Fitting an antibody to the helix and strands of a PepSY domain

This site on a PepSY domain-containing protein from Pseudomonadota offered an antibody little that was greasy. Its helix carried small alanines among charged and polar side chains, and the adjoining strands and loops added more lysines and aspartates. Covering such a surface means compensating polar groups for the water they lose.

Target sequence: MQLRHMLLAASTLSLATVAFAGPQCTDTPKTGWLTEEAMKQKIAADGYTIDKFKVTAGNCYEIYGKDKNGQKAEVYFNPVDGNVVKAKQG

Starting antibody Fv: VH: EVQLVQSGAEVKKPGSSVKVSCKASGGNFRYSLISWVRQAPGQGLEWMGVIIPYYGKANYAQKFQGRVTITADESTSTAYMELSSLRSEDTAVYYCARRSIYYFGLAYWGQGTLVTVSS VL: NFMLTQPHSVSESPGKTVTISCTRSSGSIGGPYVQWYQQRPGSAPTTVIYEYNKRPSGVPDRFSGSIDSSSNSASLTISGLKTEDEADYYCQSRDSKNNVYVFGGGTKLTVL

Folding the sequences together gives this model.
């Protein structure tokens, strides 16, 4: 009785720590990424403006900025190829 | 650190062509947005077109479609603007300019190239 | 395609306030953002306002911008005018449908 409850509690604690991770973009080491300078320029070339630029725990380049229509956007990019992984209207 | 250095002034005859160069340093040239803007004496700024060196295709203002060719050479980090069938009203200072990454506007400008078209 | 219309010239005394208008001929002024450039004689333009009302680093806070949807216009306001503010001023927007940049006709500011 008590051992099964302790095992379930341990399992739920382990699962809870993973559930709140942001997007996962790549397992490629940073040596294989576009540089931050190149990435910022590519993001601009793709029609965005950048208000903030971040490297995330999920190995993404994330921006807060404007999309090509001038609307606020939060966008996650794969740092290897620069493709959009996730986009939110802000 | 972004700098745009343009070729020197030119004097041209009507009906000829001019090709102005714009050498970039600093930043990433490959993904830059390089625009060309002209200004006739005593007149306002007139946007001519834009190129992204990596993608290679230029987008032109309607007024210049068919007369202007904008190109880029990644190996020399140099953009070019060629204007054909020159007329006296093409006398102007020609600027290259690079878009900001932070806003939809031109943040970095070359020194300008005076092109004089006279017979 | 659209046009941005500015007054040809404005003048005002040092220490006073001037406003330069920029009226958009079609489409909403509140659609694509408006930038403002300052150009002194013999020099390339520099940005003084972006995204309607934001200042780049190094631009004094006496430069401000706004829009008015009822007149379909943007405005550049310069308070506490100084003689070094004497320049040509251009508004700029884009046609996001065609991805084409458009400049206003320019305004010569004289500080008397």
């Amino acid at each position: 009785m008590q051992l099964r409850h302790m095992l379930l509690a341990a399992s739920t604690l382990s699962l809870a720590t993973v559930a709140f991770a942001g997007p996962q973009c790549t397992d490629t080491p940073k040596t294989g990424w576009l540089t931050e300078e190149a990435m910022k320029q590519k993001i601009a070339a793709d029609g965005y403006t950048i208000d903030k630029f971040k490297v995330t725990a999920g190995n993404c380049y994330e921006i807060y900025g404007k999309d090509k229509n001038g609307q606020k956007a939060e966008v996650y990019f794969n740092p290897v190829d620069g493709n959009v992984v996730k986009a939110k209207q802000g | 650190e972004v700098q745009l250095v343009q070729s020197g002034a030119e004097v041209k005859k009507p009906g000829s062509s001019v090709k102005v160069s714009c050498k970039a340093s600093g930043g990433n040239f490959r993904y830059s947005l390089i625009s060309w803007v002209r200004q006739a004496p005593g007149q306002g700024l007139e946007w001519m077109g834009v190129i992204i060196p990596y993608y290679g295709k230029a987008n032109y203002a309607q007024k210049f479609q068919g007369r202007v060719t904008i190109t880029a050479d990644e190996s020399t980090s140099t953009a070019y603007m060629e204007l054909s069938s020159l007329r006296s009203e093409d006398t102007a200072v020609y600027y290259c300019a690079r878009r900001s990454i932070y806003y939809f506007g031109l943040a970095y400008w070359g020194q300008g190239t005076l092109v004089t078209v006279s017979s | 395609n659209f046009m941005l219309t500015q007054p040809h010239s404005v003048s005002e005394s040092p220490g006073k306030t001037v406003t330069i208008s920029c009226t958009r001929s079609s489409g909403s002024i509140g659609g694509p953002y408006v930038q403002w450039y300052q150009q002194r004689p013999g020099s390339a333009p520099t940005t003084v306002i972006y995204e309607y009302n934001k200042r780049p680093s190094g631009v004094p806070d006496r430069f401000s911008g706004s829009i008015d949807s009822s007149s379909n216009s943007a405005s550049l306001t310069i308070s506490g005018l100084k003689t070094e503010d004497e320049a040509d001023y251009y508004c700029q927007s884009r046609d996001s449908k065609n991805n084409v940049y458009v400049f206003g006709g320019g305004t010569k500011l004289t500080v008397l």

Every structure and effect on binding here was computed, not measured. Residues are numbered sequentially along each chain, without an antibody numbering scheme.

At the start, heavy-chain CDR-H1 and CDR-H2 lay along the target helix from E37 to D46, CDR-H3 reached from that helix to the strand at I50, and the light chain met the stretch from K66 to G70. Each step was made on the baseline, the best design so far, and only predicted improvements were carried forward.

Step 1. The predicted consequence of heavy-chain Y31Q was much weaker binding. In CDR-H1, the tyrosine had rested against target Q41 and K42, whereas the glutamine variant could not be placed reliably on the target. A broad ring can cover the methylene groups of long polar side chains, and a flexible amide was probably a poor replacement for that surface.

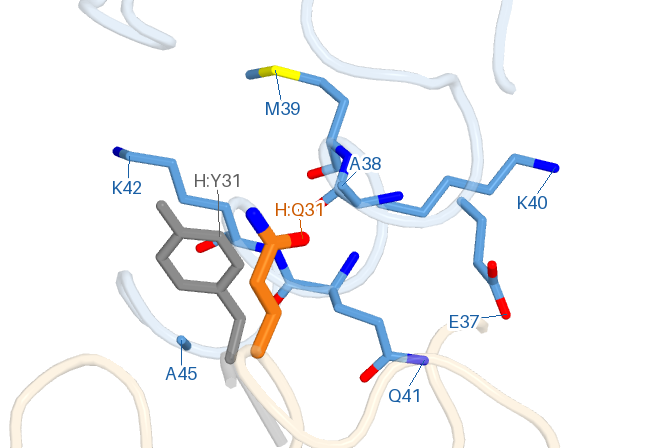
Heavy-chain Y31Q overlaid on the earlier pose, with the old side chain gray, the new one orange, and target residues including Q41 and K42 blue. Dashes in these pictures mark polar contacts in a single prediction; the discussion ignores those that don't recur across predictions.

Step 2. For light-chain Y33L, the computed verdict was an improved binder, and it became the baseline. Leucine in this CDR-L1 position touched target K66 and G70, just as tyrosine had. Elsewhere, heavy-chain Y102 settled against target I50, while heavy-chain G27 lost its backbone hydrogen bond to target E37 and heavy-chain N28 left target A38. The smaller side chain may have let the antibody sit more favorably.

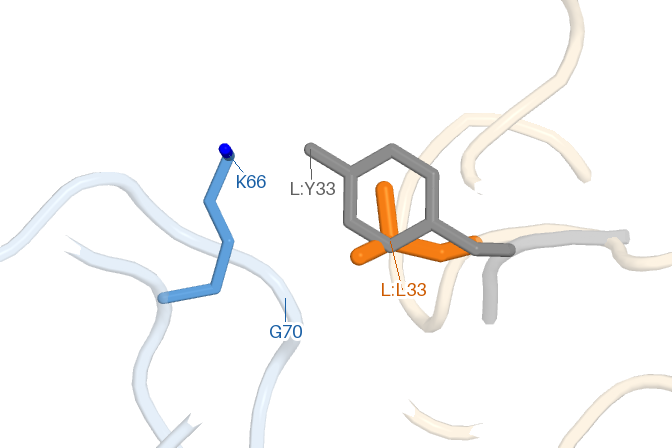
Light-chain Y33L beside target K66 and G70.

Step 3. Modelled binding after heavy-chain Y102I was far worse than that of the baseline. The CDR-H3 tyrosine had lain against target I50, but with isoleucine no dependable complex emerged. Hydrophobicity alone was apparently insufficient, perhaps because a branched aliphatic group cannot present the flat face of a ring.

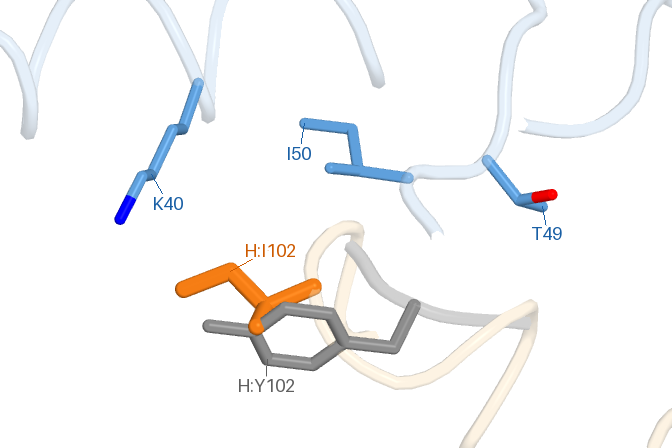
Heavy-chain Y102I overlaid on the earlier pose, near target K40, T49 and I50.

Step 4. According to the model, light-chain P32S likely enhanced binding, and it was kept. The CDR-L1 proline had only grazed target N69, and serine made no consistent target contact. Light-chain S96, however, now leaned on N69, while light-chain L33 let go of target K66. Any benefit was probably indirect, with the removal of proline's backbone constraint allowing nearby loops to adjust.

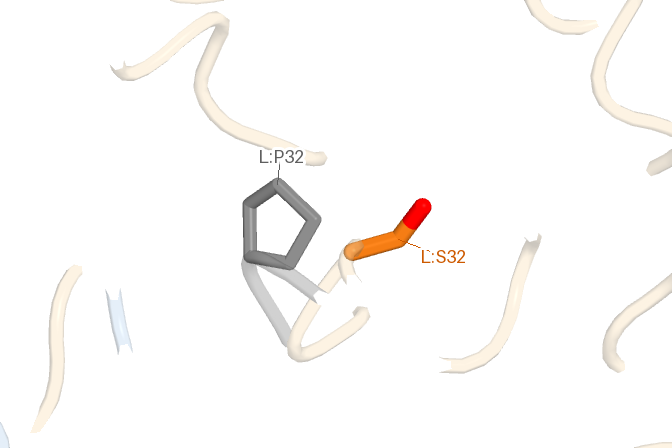
Light-chain P32S, with the earlier binder overlaid on the new pose and no target residue close enough to draw.

Step 5. Light-chain S96N was predicted to be a strongly affinity-reducing substitution. The CDR-L3 serine had sat against N69 in a target loop, and the asparagine variant had no well-defined binding arrangement. Both side chains are polar, so the larger amide may simply have needed more room than was available.

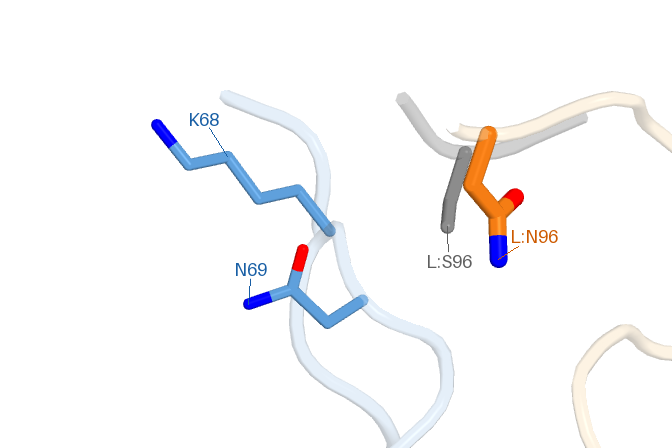
Light-chain S96N overlaid on the earlier pose, beside target K68 and N69.

Step 6. Heavy-chain R98E/Y102I/Y103A came out as a large computed regression from the baseline. These CDR-H3 residues had, respectively, hydrogen-bonded to target Q41, rested on I50 and brushed T49. Afterward, the antibody's placement was uncertain. A charge reversal and the loss of two rings came together, so their shares could not be separated, although Y102I had already been damaging alone.

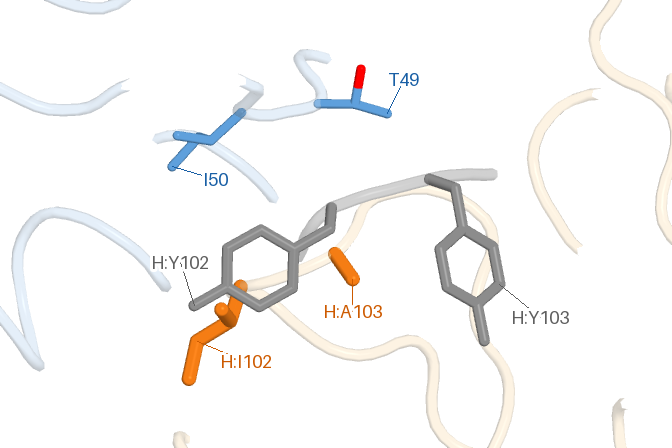
Heavy-chain Y102I/Y103A overlaid on the earlier pose, near target T49 and I50.

Step 7. Heavy-chain N28T strengthened predicted binding and joined the baseline. Both asparagine and threonine lay against target Q41 from CDR-H1, so the contacts did not explain the gain. Threonine's compact pairing of a methyl and a hydroxyl may suit this partly polar end of the helix.

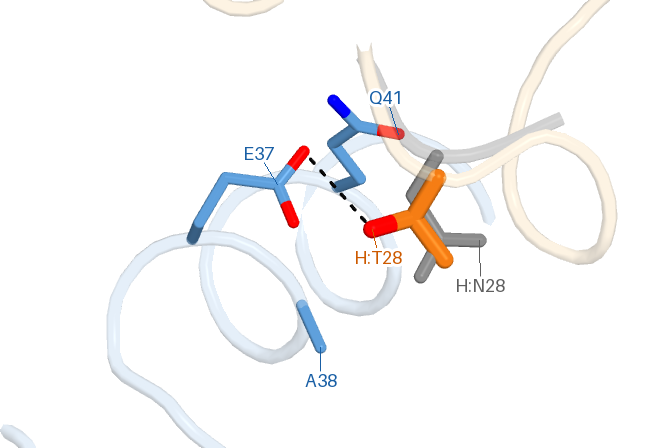
Heavy-chain N28T beside target E37, A38 and Q41.

Step 8. The modelled verdict on light-chain L33S/E51W/R94H was a severely impaired binder. Serine gave up leucine's contact with target G70. In CDR-L2, tryptophan replaced a salt bridge to target K66 with simple packing, though it also removed a negative charge near target D51. In CDR-L3, histidine only skimmed target K68, whose backbone had accepted a hydrogen bond from arginine. Heavy-chain R98 gained a salt bridge to target E37, and heavy-chain I101 lost contact with target Q41. The lost light-chain interactions plausibly outweighed any gains, but no single substitution could be blamed.

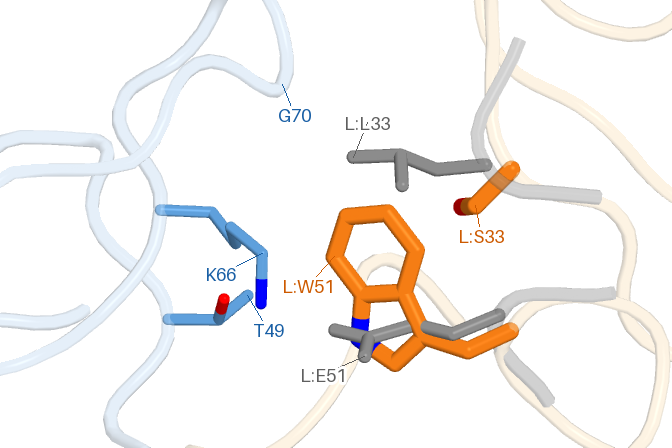
Light-chain L33S/E51W with target T49, K66 and G70.

Step 9. With heavy-chain Y102T, expected binding fell far below the baseline's. Where tyrosine had pressed against target I50, threonine scarcely reached T49 and I50. Like isoleucine, it branches close to the backbone and has no ring, which suggested that shape and reach mattered more here than polarity.

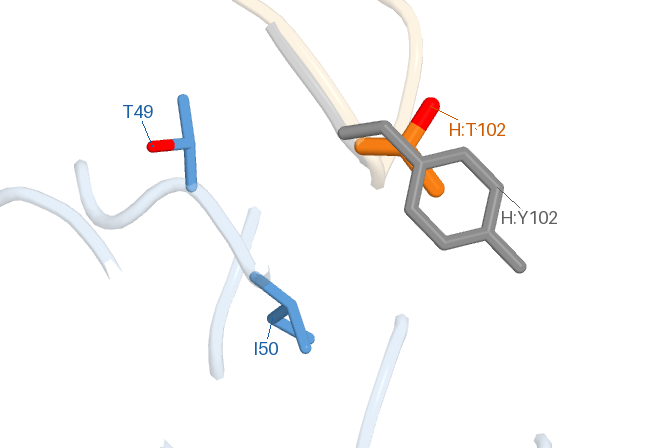
Heavy-chain Y102T beside target T49 and I50.

Step 10. The model indicated that heavy-chain Y102H likely had little effect on binding, so the baseline kept its tyrosine. Histidine traded packing against target I50 for a hydrogen bond to that residue's backbone. A flat ring with a polar nitrogen could apparently compensate in a way that isoleucine and threonine had not.

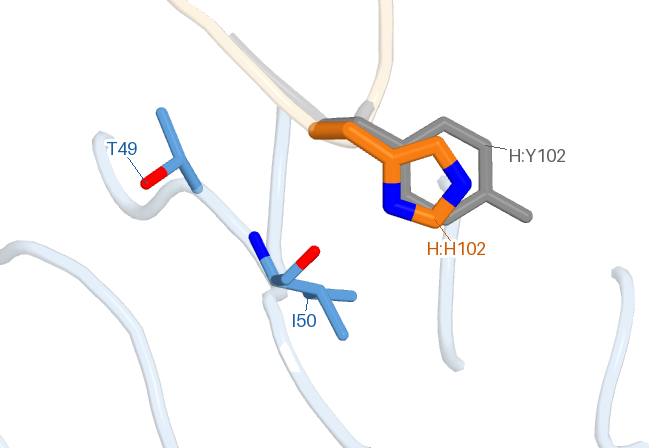
Heavy-chain Y102H beside target T49 and I50.

Step 11. Heavy-chain I101W sharply reduced predicted affinity. This CDR-H3 isoleucine had nestled among target K40, Q41 and A44 while forming a backbone-to-backbone hydrogen bond with I50. Tryptophan made only glancing contact with target Y48, the antibody shifted, and light-chain L33 came away from target G70. The indole was probably too bulky for the space between helix and strand.

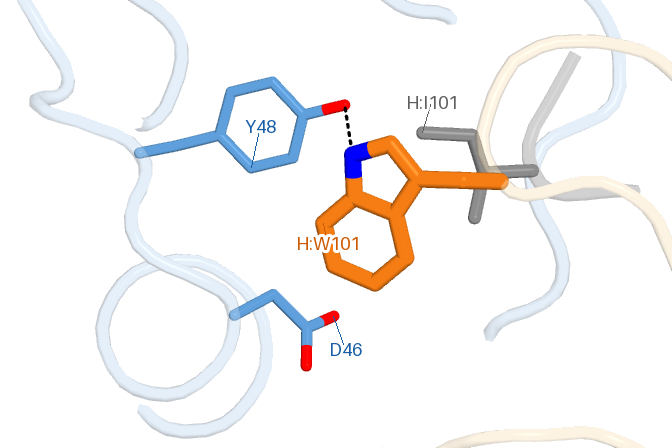
Heavy-chain I101W near target D46 and Y48, with the earlier binder overlaid on the new pose.

Step 12. Light-chain L33I was a major regression from the baseline in the prediction. Both isomers touched target G70, leaving the drop unexplained by contacts. Moving the branch closer to the backbone may have disturbed the way CDR-L1 sat.

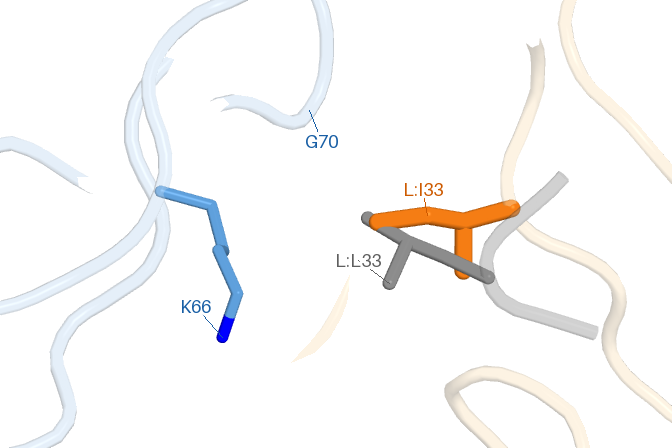
Light-chain L33I beside target K66 and G70.

Step 13. The computed consequence of heavy-chain Y103Q was greatly weakened binding. The tyrosine had made only marginal contact with target T49, yet the glutamine variant found no convincing position on the target. So slight a contact could hardly account for this, and the ring may instead have supported the shape of CDR-H3.

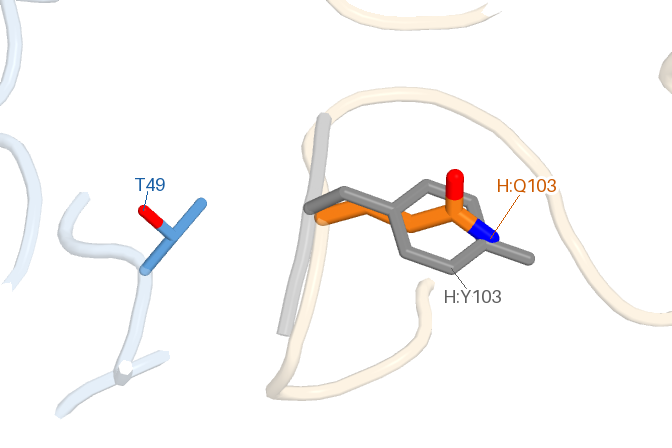
Heavy-chain Y103Q near target T49.

Step 14. Heavy-chain I52V/I101V together with light-chain G30R was judged an improved binder by the model, and all three were carried forward. In CDR-H2, V52 retained the contact with target A45. V101 preserved the packing against target K40, Q41 and A44, as well as the backbone bond to I50. Neither glycine nor arginine at the CDR-L1 position contacted the target consistently. Smaller side chains might have fitted the helix more comfortably, but the unchanged contacts offered no explanation, and no substitution was tested alone.

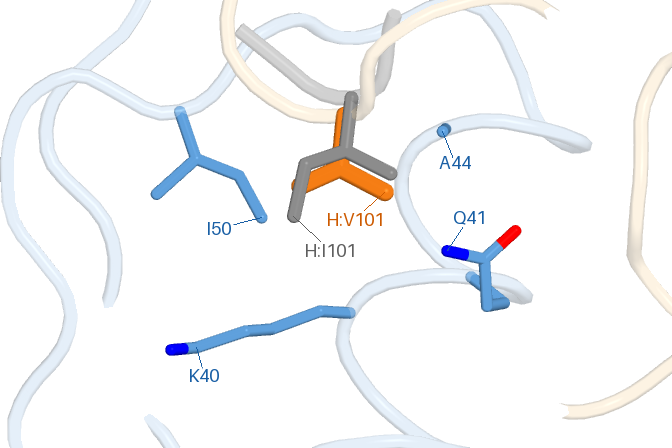
Heavy-chain I101V among target K40, Q41, A44 and I50.

Step 15. Predicted binding after heavy-chain Y103R was much poorer than the baseline's. Tyrosine's light touch on target T49 gave way to a complex that could not be modelled with confidence. Arginine, like glutamine, is flexible and polar, so this again hinted at a structural role for the ring.

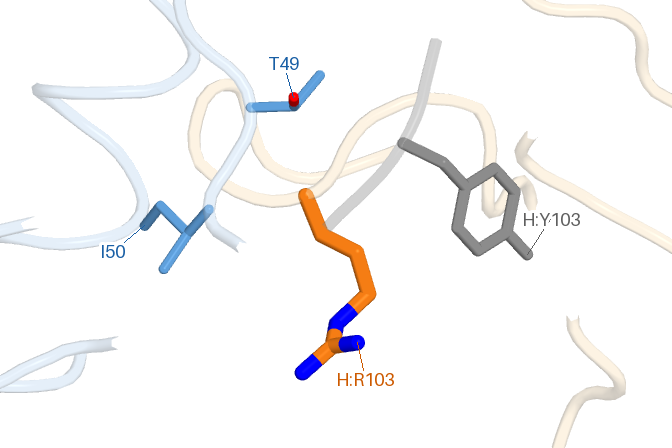
Heavy-chain Y103R overlaid on the earlier pose, near target T49 and I50.

Step 16. By the model's account, heavy-chain G27R/Y31V with light-chain S96Y likely diminished binding by a wide margin. Heavy-chain G27 had grazed target E37, heavy-chain Y31 had covered target Q41 and K42, and light-chain S96 had brushed target K68 and N69. The variant yielded no trustworthy arrangement. Losing the ring and enlarging the serine echoed steps 1 and 5, though any of the three substitutions could have contributed.

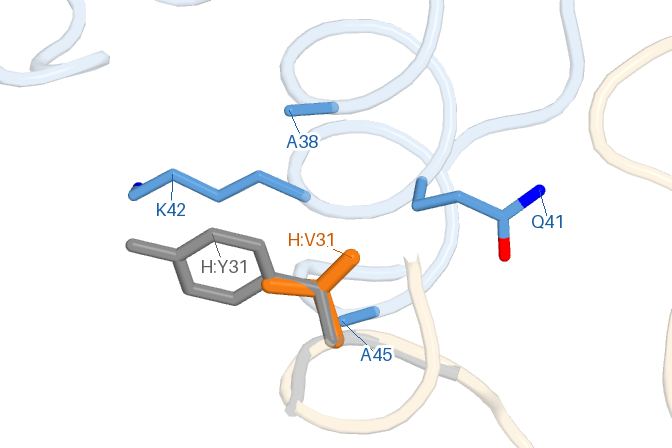
Heavy-chain Y31V overlaid on the earlier pose, with target A38, Q41, K42 and A45.

The best design in the series was that of step 14, with far better predicted binding than the start. It carried heavy-chain N28T/I52V/I101V and light-chain G30R/P32S/Y33L, and its interface was modelled with confidence.

Final sequence: VH: EVQLVQSGAEVKKPGSSVKVSCKASGGTFRYSLISWVRQAPGQGLEWMGVIVPYYGKANYAQKFQGRVTITADESTSTAYMELSSLRSEDTAVYYCARRSVYYFGLAYWGQGTLVTVSS VL: NFMLTQPHSVSESPGKTVTISCTRSSGSIRGSLVQWYQQRPGSAPTTVIYEYNKRPSGVPDRFSGSIDSSSNSASLTISGLKTEDEADYYCQSRDSKNNVYVFGGGTKLTVL

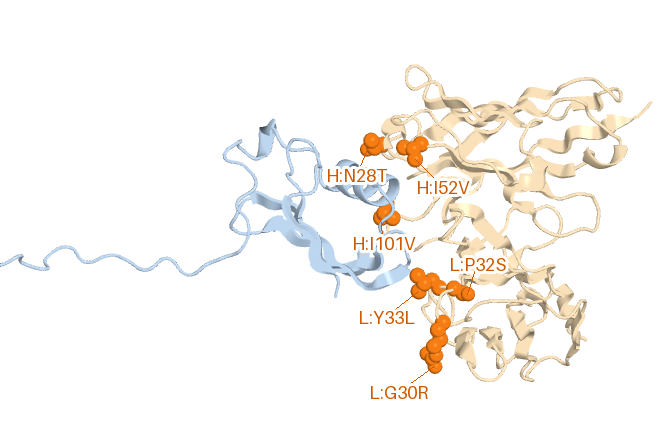
The whole final complex, with the target pale blue, the binder pale orange and the side chains that differ from the start as orange spheres.

Along the target helix, the predictions favored compact side chains combined with rings and polar partners. Heavy-chain T28 hydrogen-bonded to target E37, and the ring of heavy-chain Y31 covered Q41 and K42. Heavy-chain L33 and V52 met target A45, while heavy-chain Y55 hydrogen-bonded to D46.

In heavy-chain CDR-H3, they favored a modest aliphatic residue at 101, with its backbone bonded to target I50, followed by tyrosine or histidine at 102 and tyrosine at 103. In the same loop, R98 engaged target E37 and Q41, R99 bonded to the backbone of target Y48, and F104 rested on target T49. On the light-chain side, the preferred arrangement had leucine at 33 against target G70, E51 paired with target K66, and R94 bonded to the backbone of target K68, although the last two were never varied alone.

The predictions argued against bulk at heavy-chain 101, loss of the rings at heavy-chain 31, 102 or 103, isoleucine at light-chain 33, and larger replacements for light-chain S96. Even a residue that scarcely touched this target could matter greatly to predicted binding.